Design review of a minibinder against a Planctomycetia plasmid stabilization system protein

Target sequence: MPNSICIRPRARLDIVELAVFLGERNAELADRFLNACESTFQLLADSPGIGGAYPTTDQRLENLSVFRVSGFPNHVLFYYRRPQEIEIVRVLHGARDIDFILPET

Starting binder: MPITYEIVSRKAKGKTDKGETRYFVPATLVTNRGEVVFAGLARNSDASVAAQDDLAFIKEQWELLNDPADDDAFDDGIAHVERLIEEARRAAQ

The target was a plasmid stabilization system protein from Planctomycetia, or possibly one domain of it, and the binder had 93 residues. The site was a largely helical surface running from target P9 to L34. It offered the nonpolar side chains of L13, V16, V20 and L34, a low patch around G23, A27 and A30, and the acidic E24, E28 and D31. The binder faced it with three strands and their adjoining loops.

All structures and binding effects here are model predictions, and experiments might show something different. Each mutant was made from the incumbent, the best design up to that point, and compared with it.

Mutant 1. The substitution D54I replaced an aspartate in the binder's first helix that had no lasting contact with the target. It was predicted to strengthen binding, and the mutant became the incumbent. I54 did not engage the target either. Elsewhere, binder R10 gained a salt bridge to target E17 and binder V36 reached target R10, while binder F38 lost its contact with target R12. Any benefit was presumably indirect, perhaps through the binder's own packing or the removal of a negative charge, but the contacts did not establish a cause.

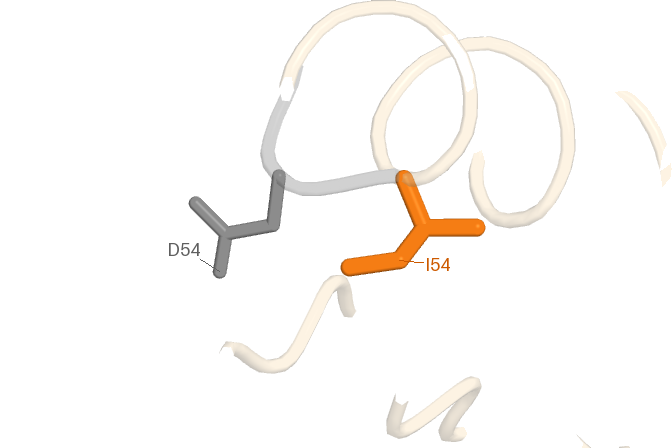
D54I, with the old binder laid onto the new pose, the old side chain in gray and the new in orange; target residues, blue in the close-ups, are too distant to be drawn here. Dashes in these pictures mark polar contacts in a single prediction; the description keeps to bonds found in a majority of the models.

Mutant 2. D17N, V37I and D70M were introduced together. Binder D17, in a loop, hydrogen-bonded to target N26 and, through the backbone, to target E28, where it also lay against a side chain of its own charge. V37 on strand 4 only grazed target P9, and D70 in the second helix had no regular target partner. Predicted affinity rose, and all three substitutions were carried forward with D54I. N17 kept the aspartate's contacts and added a hydrogen bond to target E28, and binder R10 now paired with target E24. I37 and M70 added no contacts. Trading a repelling carboxylate for an amide that can donate a hydrogen bond was the most plausible explanation, although no substitution was tested alone.

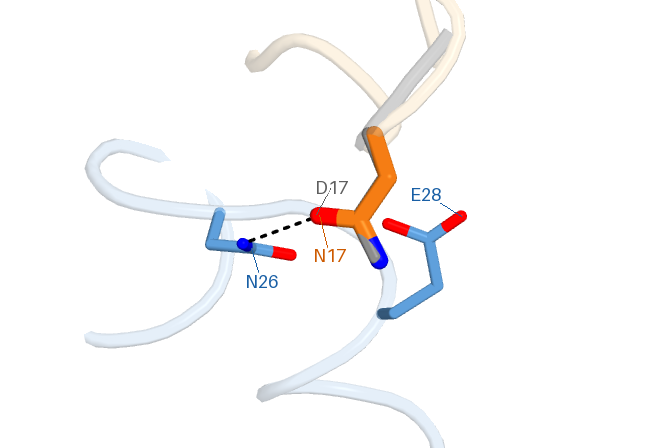
D17N shown with target N26 and E28.

Mutant 3. This mutant combined R10K, V36L and F38L. In the incumbent, binder R10 formed the salt bridge to target E24, V36 rested against target P9, R10 and L13, and F38 just brushed P9. Predicted binding was weaker, so the mutant was set aside. K10 held no consistent contact, whereas both leucines kept their predecessors' partners. Two nonpolar contacts also disappeared, binder P26 with target V20 and binder T28 with target L13. The altered shapes at 36 and 38 may have changed how the sheet sat on the helix, but the three effects could not be separated.

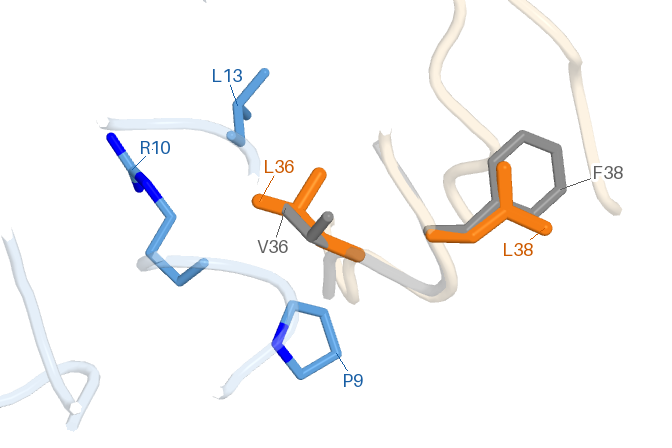
V36L and F38L shown with target P9, R10 and L13.

Mutant 4. A12V and K13M changed strand 2, where binder A12 lay against target E24 and K13 scarcely reached it. R43Q changed the strand 4 arginine that formed a salt bridge with target D31 and touched L34. Predicted affinity was about level, and the incumbent stayed. V12 added a contact with target V20, M13 remained peripheral, and Q43 hydrogen-bonded to D31 but no longer reached L34. Binder R10 lost its salt bridge, and N17 lost its added hydrogen bond to target E28. Either these interactions mattered little or the valine's extra contact offset them.

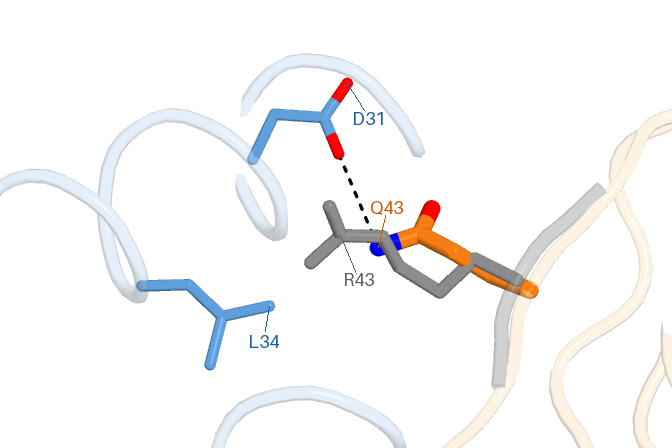
R43Q shown with target D31 and L34.

Mutant 5. Binder R22, on strand 3, leaned on target A27 and formed another salt bridge to D31; the substitution here was R22F. Predicted binding hardly moved, and the arginine was retained. F22 kept the A27 contact without the charge pair, while binder T16's contact and one of N17's hydrogen bonds with target E28 dropped away. The salt bridge appeared dispensable, possibly because binder R43 already supplied D31 with a positive partner.

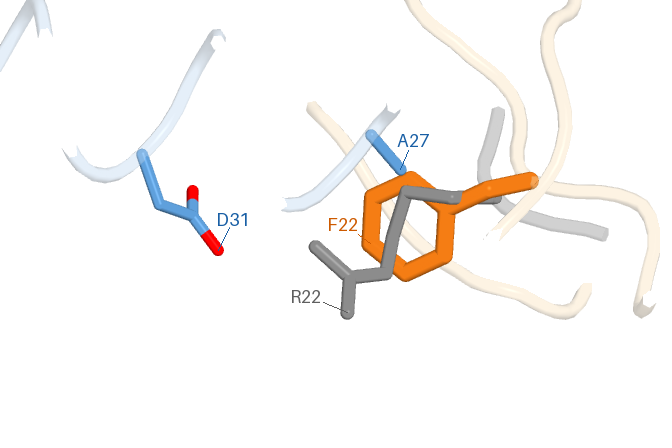
R22F shown with target A27 and D31.

Mutant 6. K13Q, alone, replaced the binder lysine that made only glancing contact with target E24. No appreciable change in binding was predicted, and it was not adopted. Q13 was just as marginal. A lysine near a glutamate can look useful, but this one had formed no stable salt bridge, so there was probably little to lose.

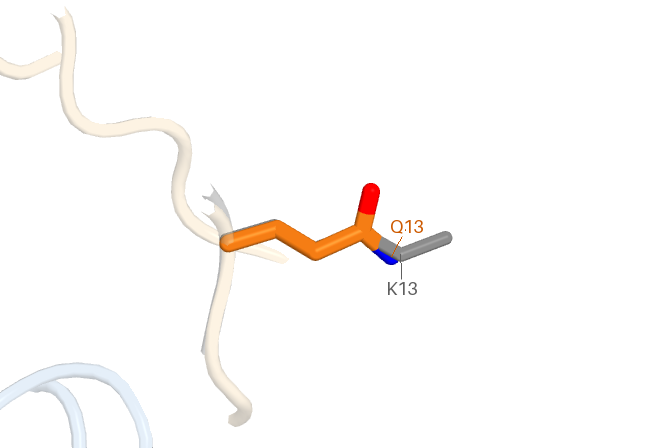
K13Q, with no target residue near enough to be drawn.

Mutant 7. F24Y added a hydroxyl to the binder's strand 3 ring, which covered target G23, A27 and A30. Predicted affinity stayed close to the incumbent's, and F24 remained. Y24 still lay over G23 and A30, though the A27 contact and the added hydrogen bond from binder N17 to target E28 were lost. Glycine and alanine leave room for a flat ring to approach a helix closely, which likely explained why either aromatic residue served.

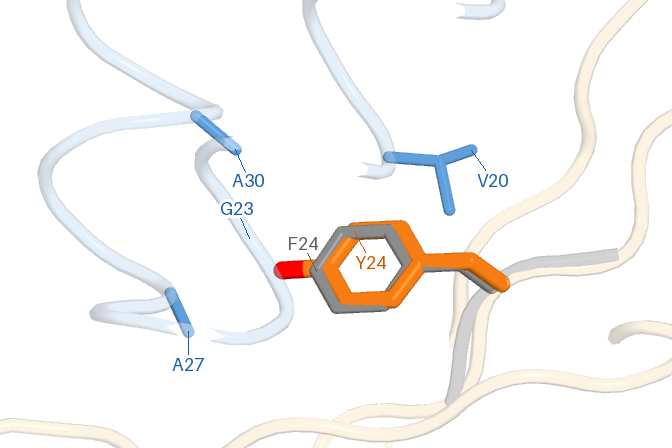
F24Y shown with target V20, G23, A27 and A30.

Mutant 8. T16R, F24Y and L41Y were combined. Binder T16 on strand 2 had touched target E28, F24 had covered the glycine and alanine patch, and L41 on strand 4 had sat against target V16 and V20. Predicted affinity fell sharply, and the mutant was discarded. R16 found no lasting partner. Y24 now hydrogen-bonded to target D31 and the A27 backbone, Y41 touched target V16 and L34, and binder R43 bonded to target N35 and the D31 backbone. Meanwhile, binder A12 lost target E24, binder N17 lost target N26, and the backbone hydrogen bond between binder K15 and target A27 broke. This suggested a displaced binder whose new hydrogen bonds did not compensate. Since F24Y alone had been tolerated, suspicion fell on L41Y, T16R or the combination.

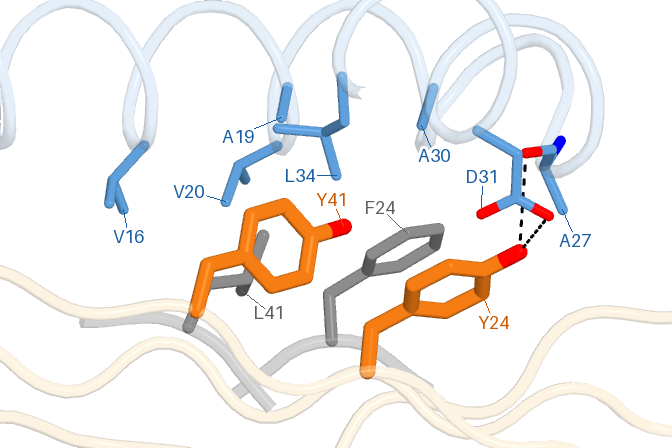
F24Y and L41Y shown with target V16, A19, V20, A27, A30, D31 and L34.

Mutant 9. The substitutions were K13Y, R22K and F24K. Binder K13 had been at the fringe of target E24, R22 had contacted target A27 and D31, and F24 had lain across G23, A27 and A30. The set was predicted to diminish binding severely and was rejected. The binder could not be placed reliably, so no new contacts could be read. F24K was the likeliest cause, because it put a flexible, charged chain where a ring had covered a nonpolar patch, and positions 13 and 22 had accepted other changes. That remained an inference.

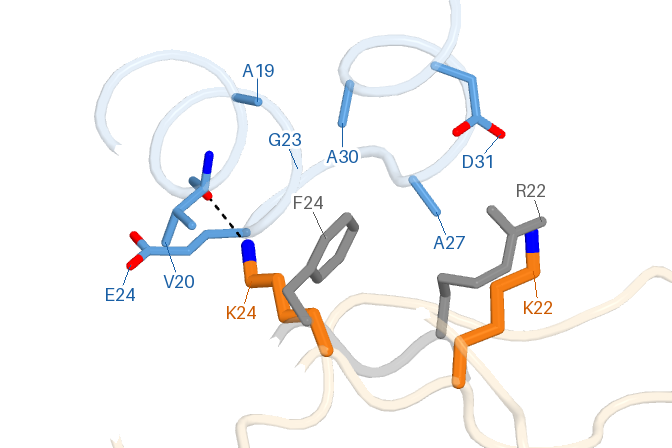
F24K and R22K shown with target A19, V20, G23, E24, A27, A30 and D31.

Mutant 10. V36I lengthened by one carbon the binder loop residue that met target P9, R10 and L13. Predicted binding was essentially unchanged, and the valine stayed. I36 touched the same three residues. Isoleucine keeps valine's branching next to the backbone, so it probably fitted the same way, with the extra carbon finding nothing new to cover.

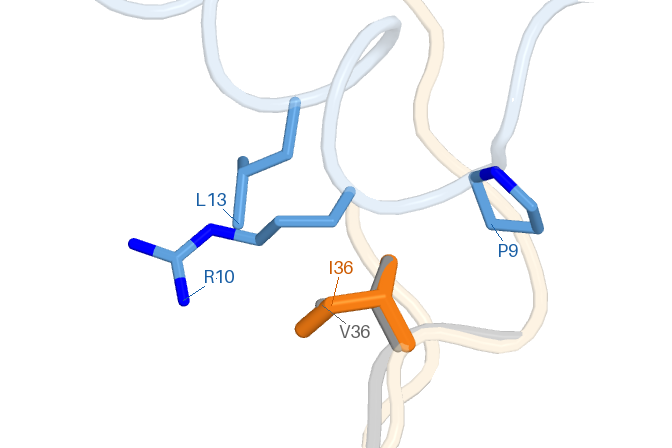
V36I shown with target P9, R10 and L13.

Mutant 11. R10L put a nonpolar side chain in place of the binder arginine paired with target E24. The predicted affinity was much the same, and the incumbent stood. L10 made no persistent contact, and binder P26 lost target V20. The salt bridge therefore seemed to contribute little, as is common for charge pairs exposed to water. Both losses had also occurred in mutant 3, which made V36L, F38L or the combination the more likely source of that decline.

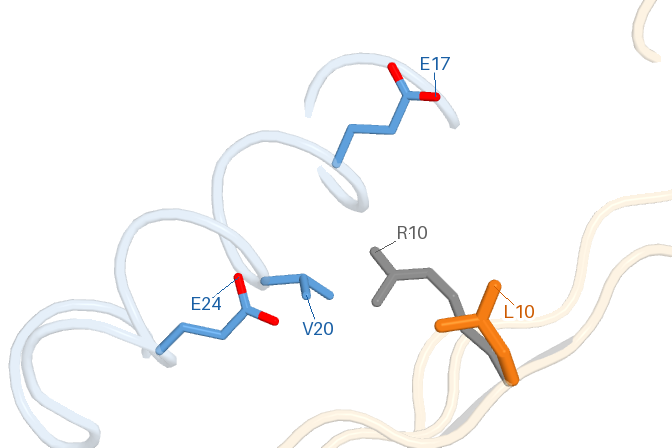
R10L shown with target E17, V20 and E24.

Mutant 12. K15Y, F38M and L41I went in together. Binder K15 on strand 2 had shared a backbone hydrogen bond with target A27, F38 had skimmed target P9, and L41 had contacted V16 and V20. Predicted binding was far weaker, and none was kept. Y15 lay against target G23, E24 and A27 without the backbone bond, M38 had no regular contact, and I41 exchanged V20 for L34. Binder F24 also reached target L34, and binder R43 bonded to target N35 and the D31 backbone, while binder R10, A12 and T16 lost their partners. The rearrangement resembled that of mutant 8. Both had replaced L41, hinting that leucine's shape helped seat the binder, though the bulky Y15 could also have displaced it.

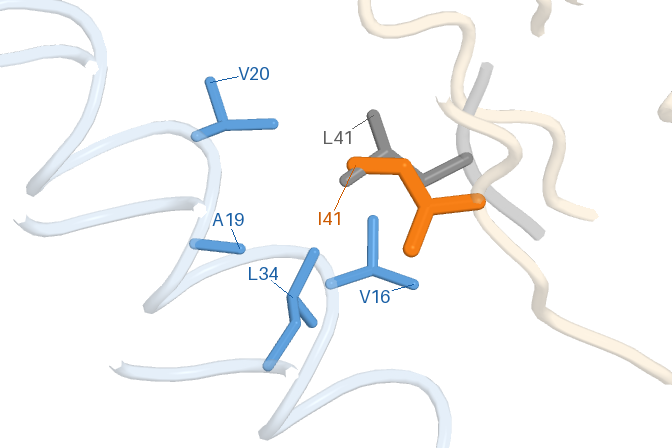
L41I shown with target V16, A19, V20 and L34.

Mutant 13. I37A, A39K and R43A all fell on strand 4. Binder I37 had lightly touched target P9, A39 had nestled against target R12 and L13, and R43 had engaged D31 and L34. Predicted affinity was much lower, and the incumbent was kept. No dependable model of the complex emerged. A lysine at 39 could have crowded a close contact and brought positive charge beside target R12. However, the two alanines also removed a D31 partner and possibly some support for the fold, so no single substitution could be blamed.

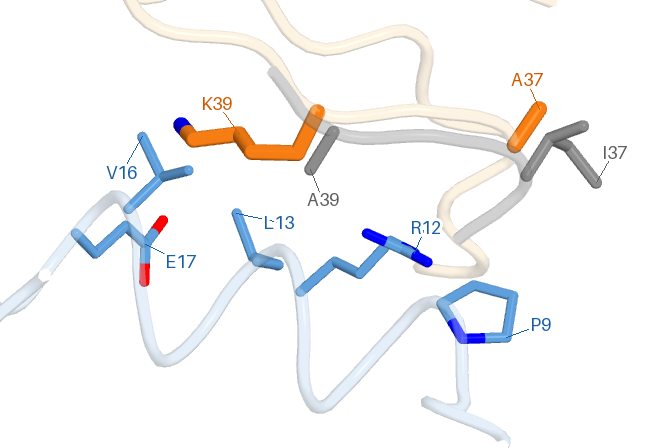
A39K and I37A shown with target P9, R12, L13, V16 and E17.

Mutant 14. R22M replaced the binder arginine that touched target A27 and paired with D31. It was predicted neither to boost nor to diminish binding, and was not carried forward. M22 preserved only the A27 contact. As with phenylalanine, an uncharged side chain long enough to reach that alanine seemed sufficient.

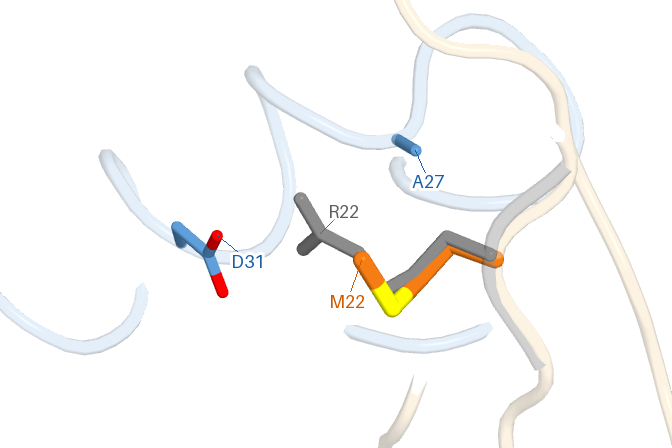
R22M shown with target A27 and D31.

Mutant 15. T16Y placed a large ring where binder T16 had contacted target E28. Predicted binding was comparable to the incumbent's, so the threonine remained. Y16 spread over target A27, E28 and D31 and hydrogen-bonded to D31. At the same time, binder R22 lost its salt bridge to D31, and N17 lost one hydrogen bond to E28. The tyrosine seemed to trade interactions with its neighbors, leaving no net gain.

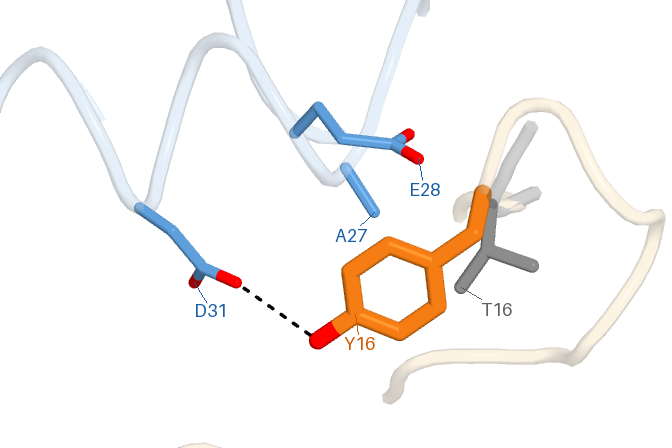
T16Y shown with target A27, E28 and D31.

Mutant 16. N17R changed the binder asparagine that hydrogen-bonded to target N26 and E28 and rested against the latter. Predicted affinity neither rose nor fell appreciably, and N17 was kept. R17 retained the backbone bond and formed a salt bridge with E28, but it gave up N26 and came close to the positive target R32. Attraction and repulsion may have roughly cancelled. Both asparagine and arginine avoided the original aspartate's like-charge contact with E28.

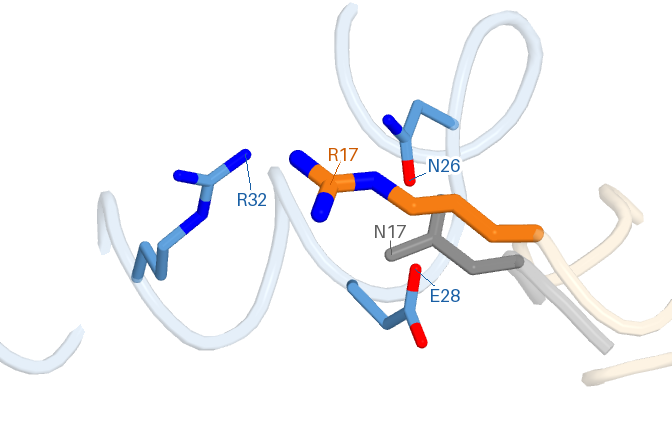
N17R shown with target N26, E28 and R32.

Mutant 17. R22K kept the positive charge at the binder position facing target A27 and D31, on a shorter side chain. The substitution made no real difference to predicted binding and was not retained. K22 touched A27 but did not bridge to D31, again suggesting that this charge pair was optional. It also made R22K unlikely to have caused the large decline of mutant 9 by itself.

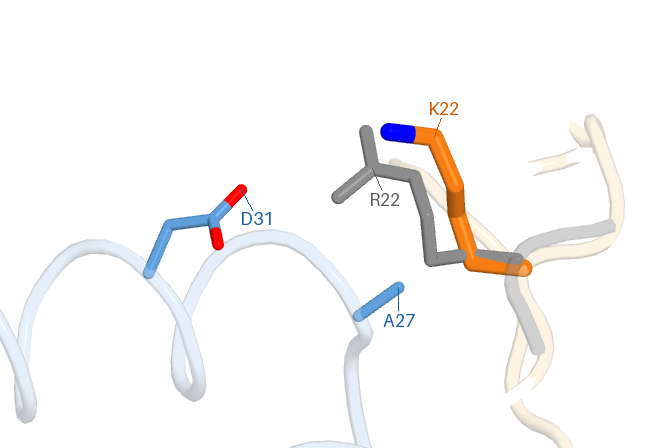
R22K shown with target A27 and D31.

Mutant 18. T16M, I37V and R43K altered, respectively, the binder's contact with target E28, its slight contact with P9, and its interactions with D31 and L34. Predicted affinity was similar, and the incumbent held. M16 touched target A27 as well as E28, V37 stayed marginal, and K43 reproduced both of the arginine's contacts. Lysine's charged tip and hydrocarbon stem apparently served the same purposes. The return to valine at 37 also suggested that V37I had contributed little to mutant 2.

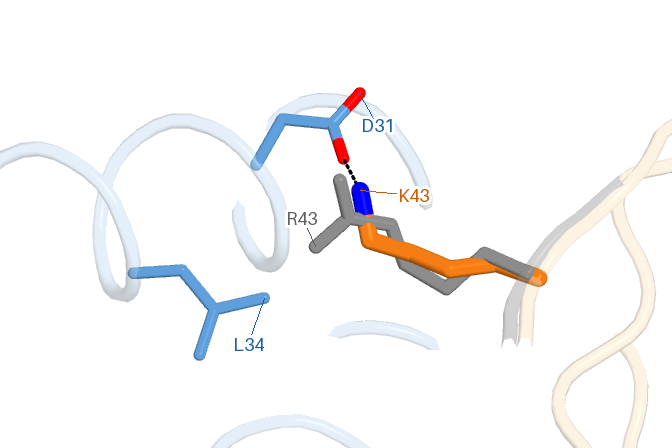
R43K shown with target D31 and L34.

The best design overall was mutant 2, carrying D17N, V37I, D54I and D70M. Its predicted binding was far stronger than the starting binder's, and its interface was modelled with confidence.

Final binder: MPITYEIVSRKAKGKTNKGETRYFVPATLVTNRGEVIFAGLARNSDASVAAQDILAFIKEQWELLNDPAMDDAFDDGIAHVERLIEEARRAAQ

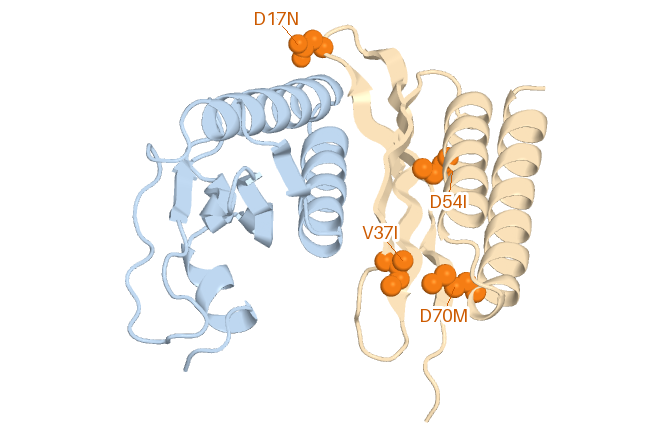
The whole final complex, with the target in pale blue, the binder in pale orange and the side chains that differ from the start as orange spheres.

Against this target, the predictions favored a closely fitting nonpolar strip on the binder: an aromatic ring at 24 over target G23, A27 and A30, leucine at 41 against V16 and V20, a small residue at 39 beside R12 and L13, and valine or isoleucine at 36 by P9, R10 and L13. Binder P26 and T28 completed this surface. Lysine at 24 or 39 and replacements for L41 appeared only in mutants with large predicted losses, so they are best avoided, although each came with other substitutions.

At the acidic end of the site, the predictions favored keeping the backbone hydrogen bond from binder 15 to target A27, asparagine or arginine rather than aspartate at 17 beside target E28, and a long hydrogen-bond donor at 43 for target D31. Binder positions 10, 13 and 22 did not appear to need a charge, and extra contacts at 16 brought no predicted gain. Both improving mutants removed aspartates, two of the three from positions without target contacts, so the binder's helices and overall charge may also matter.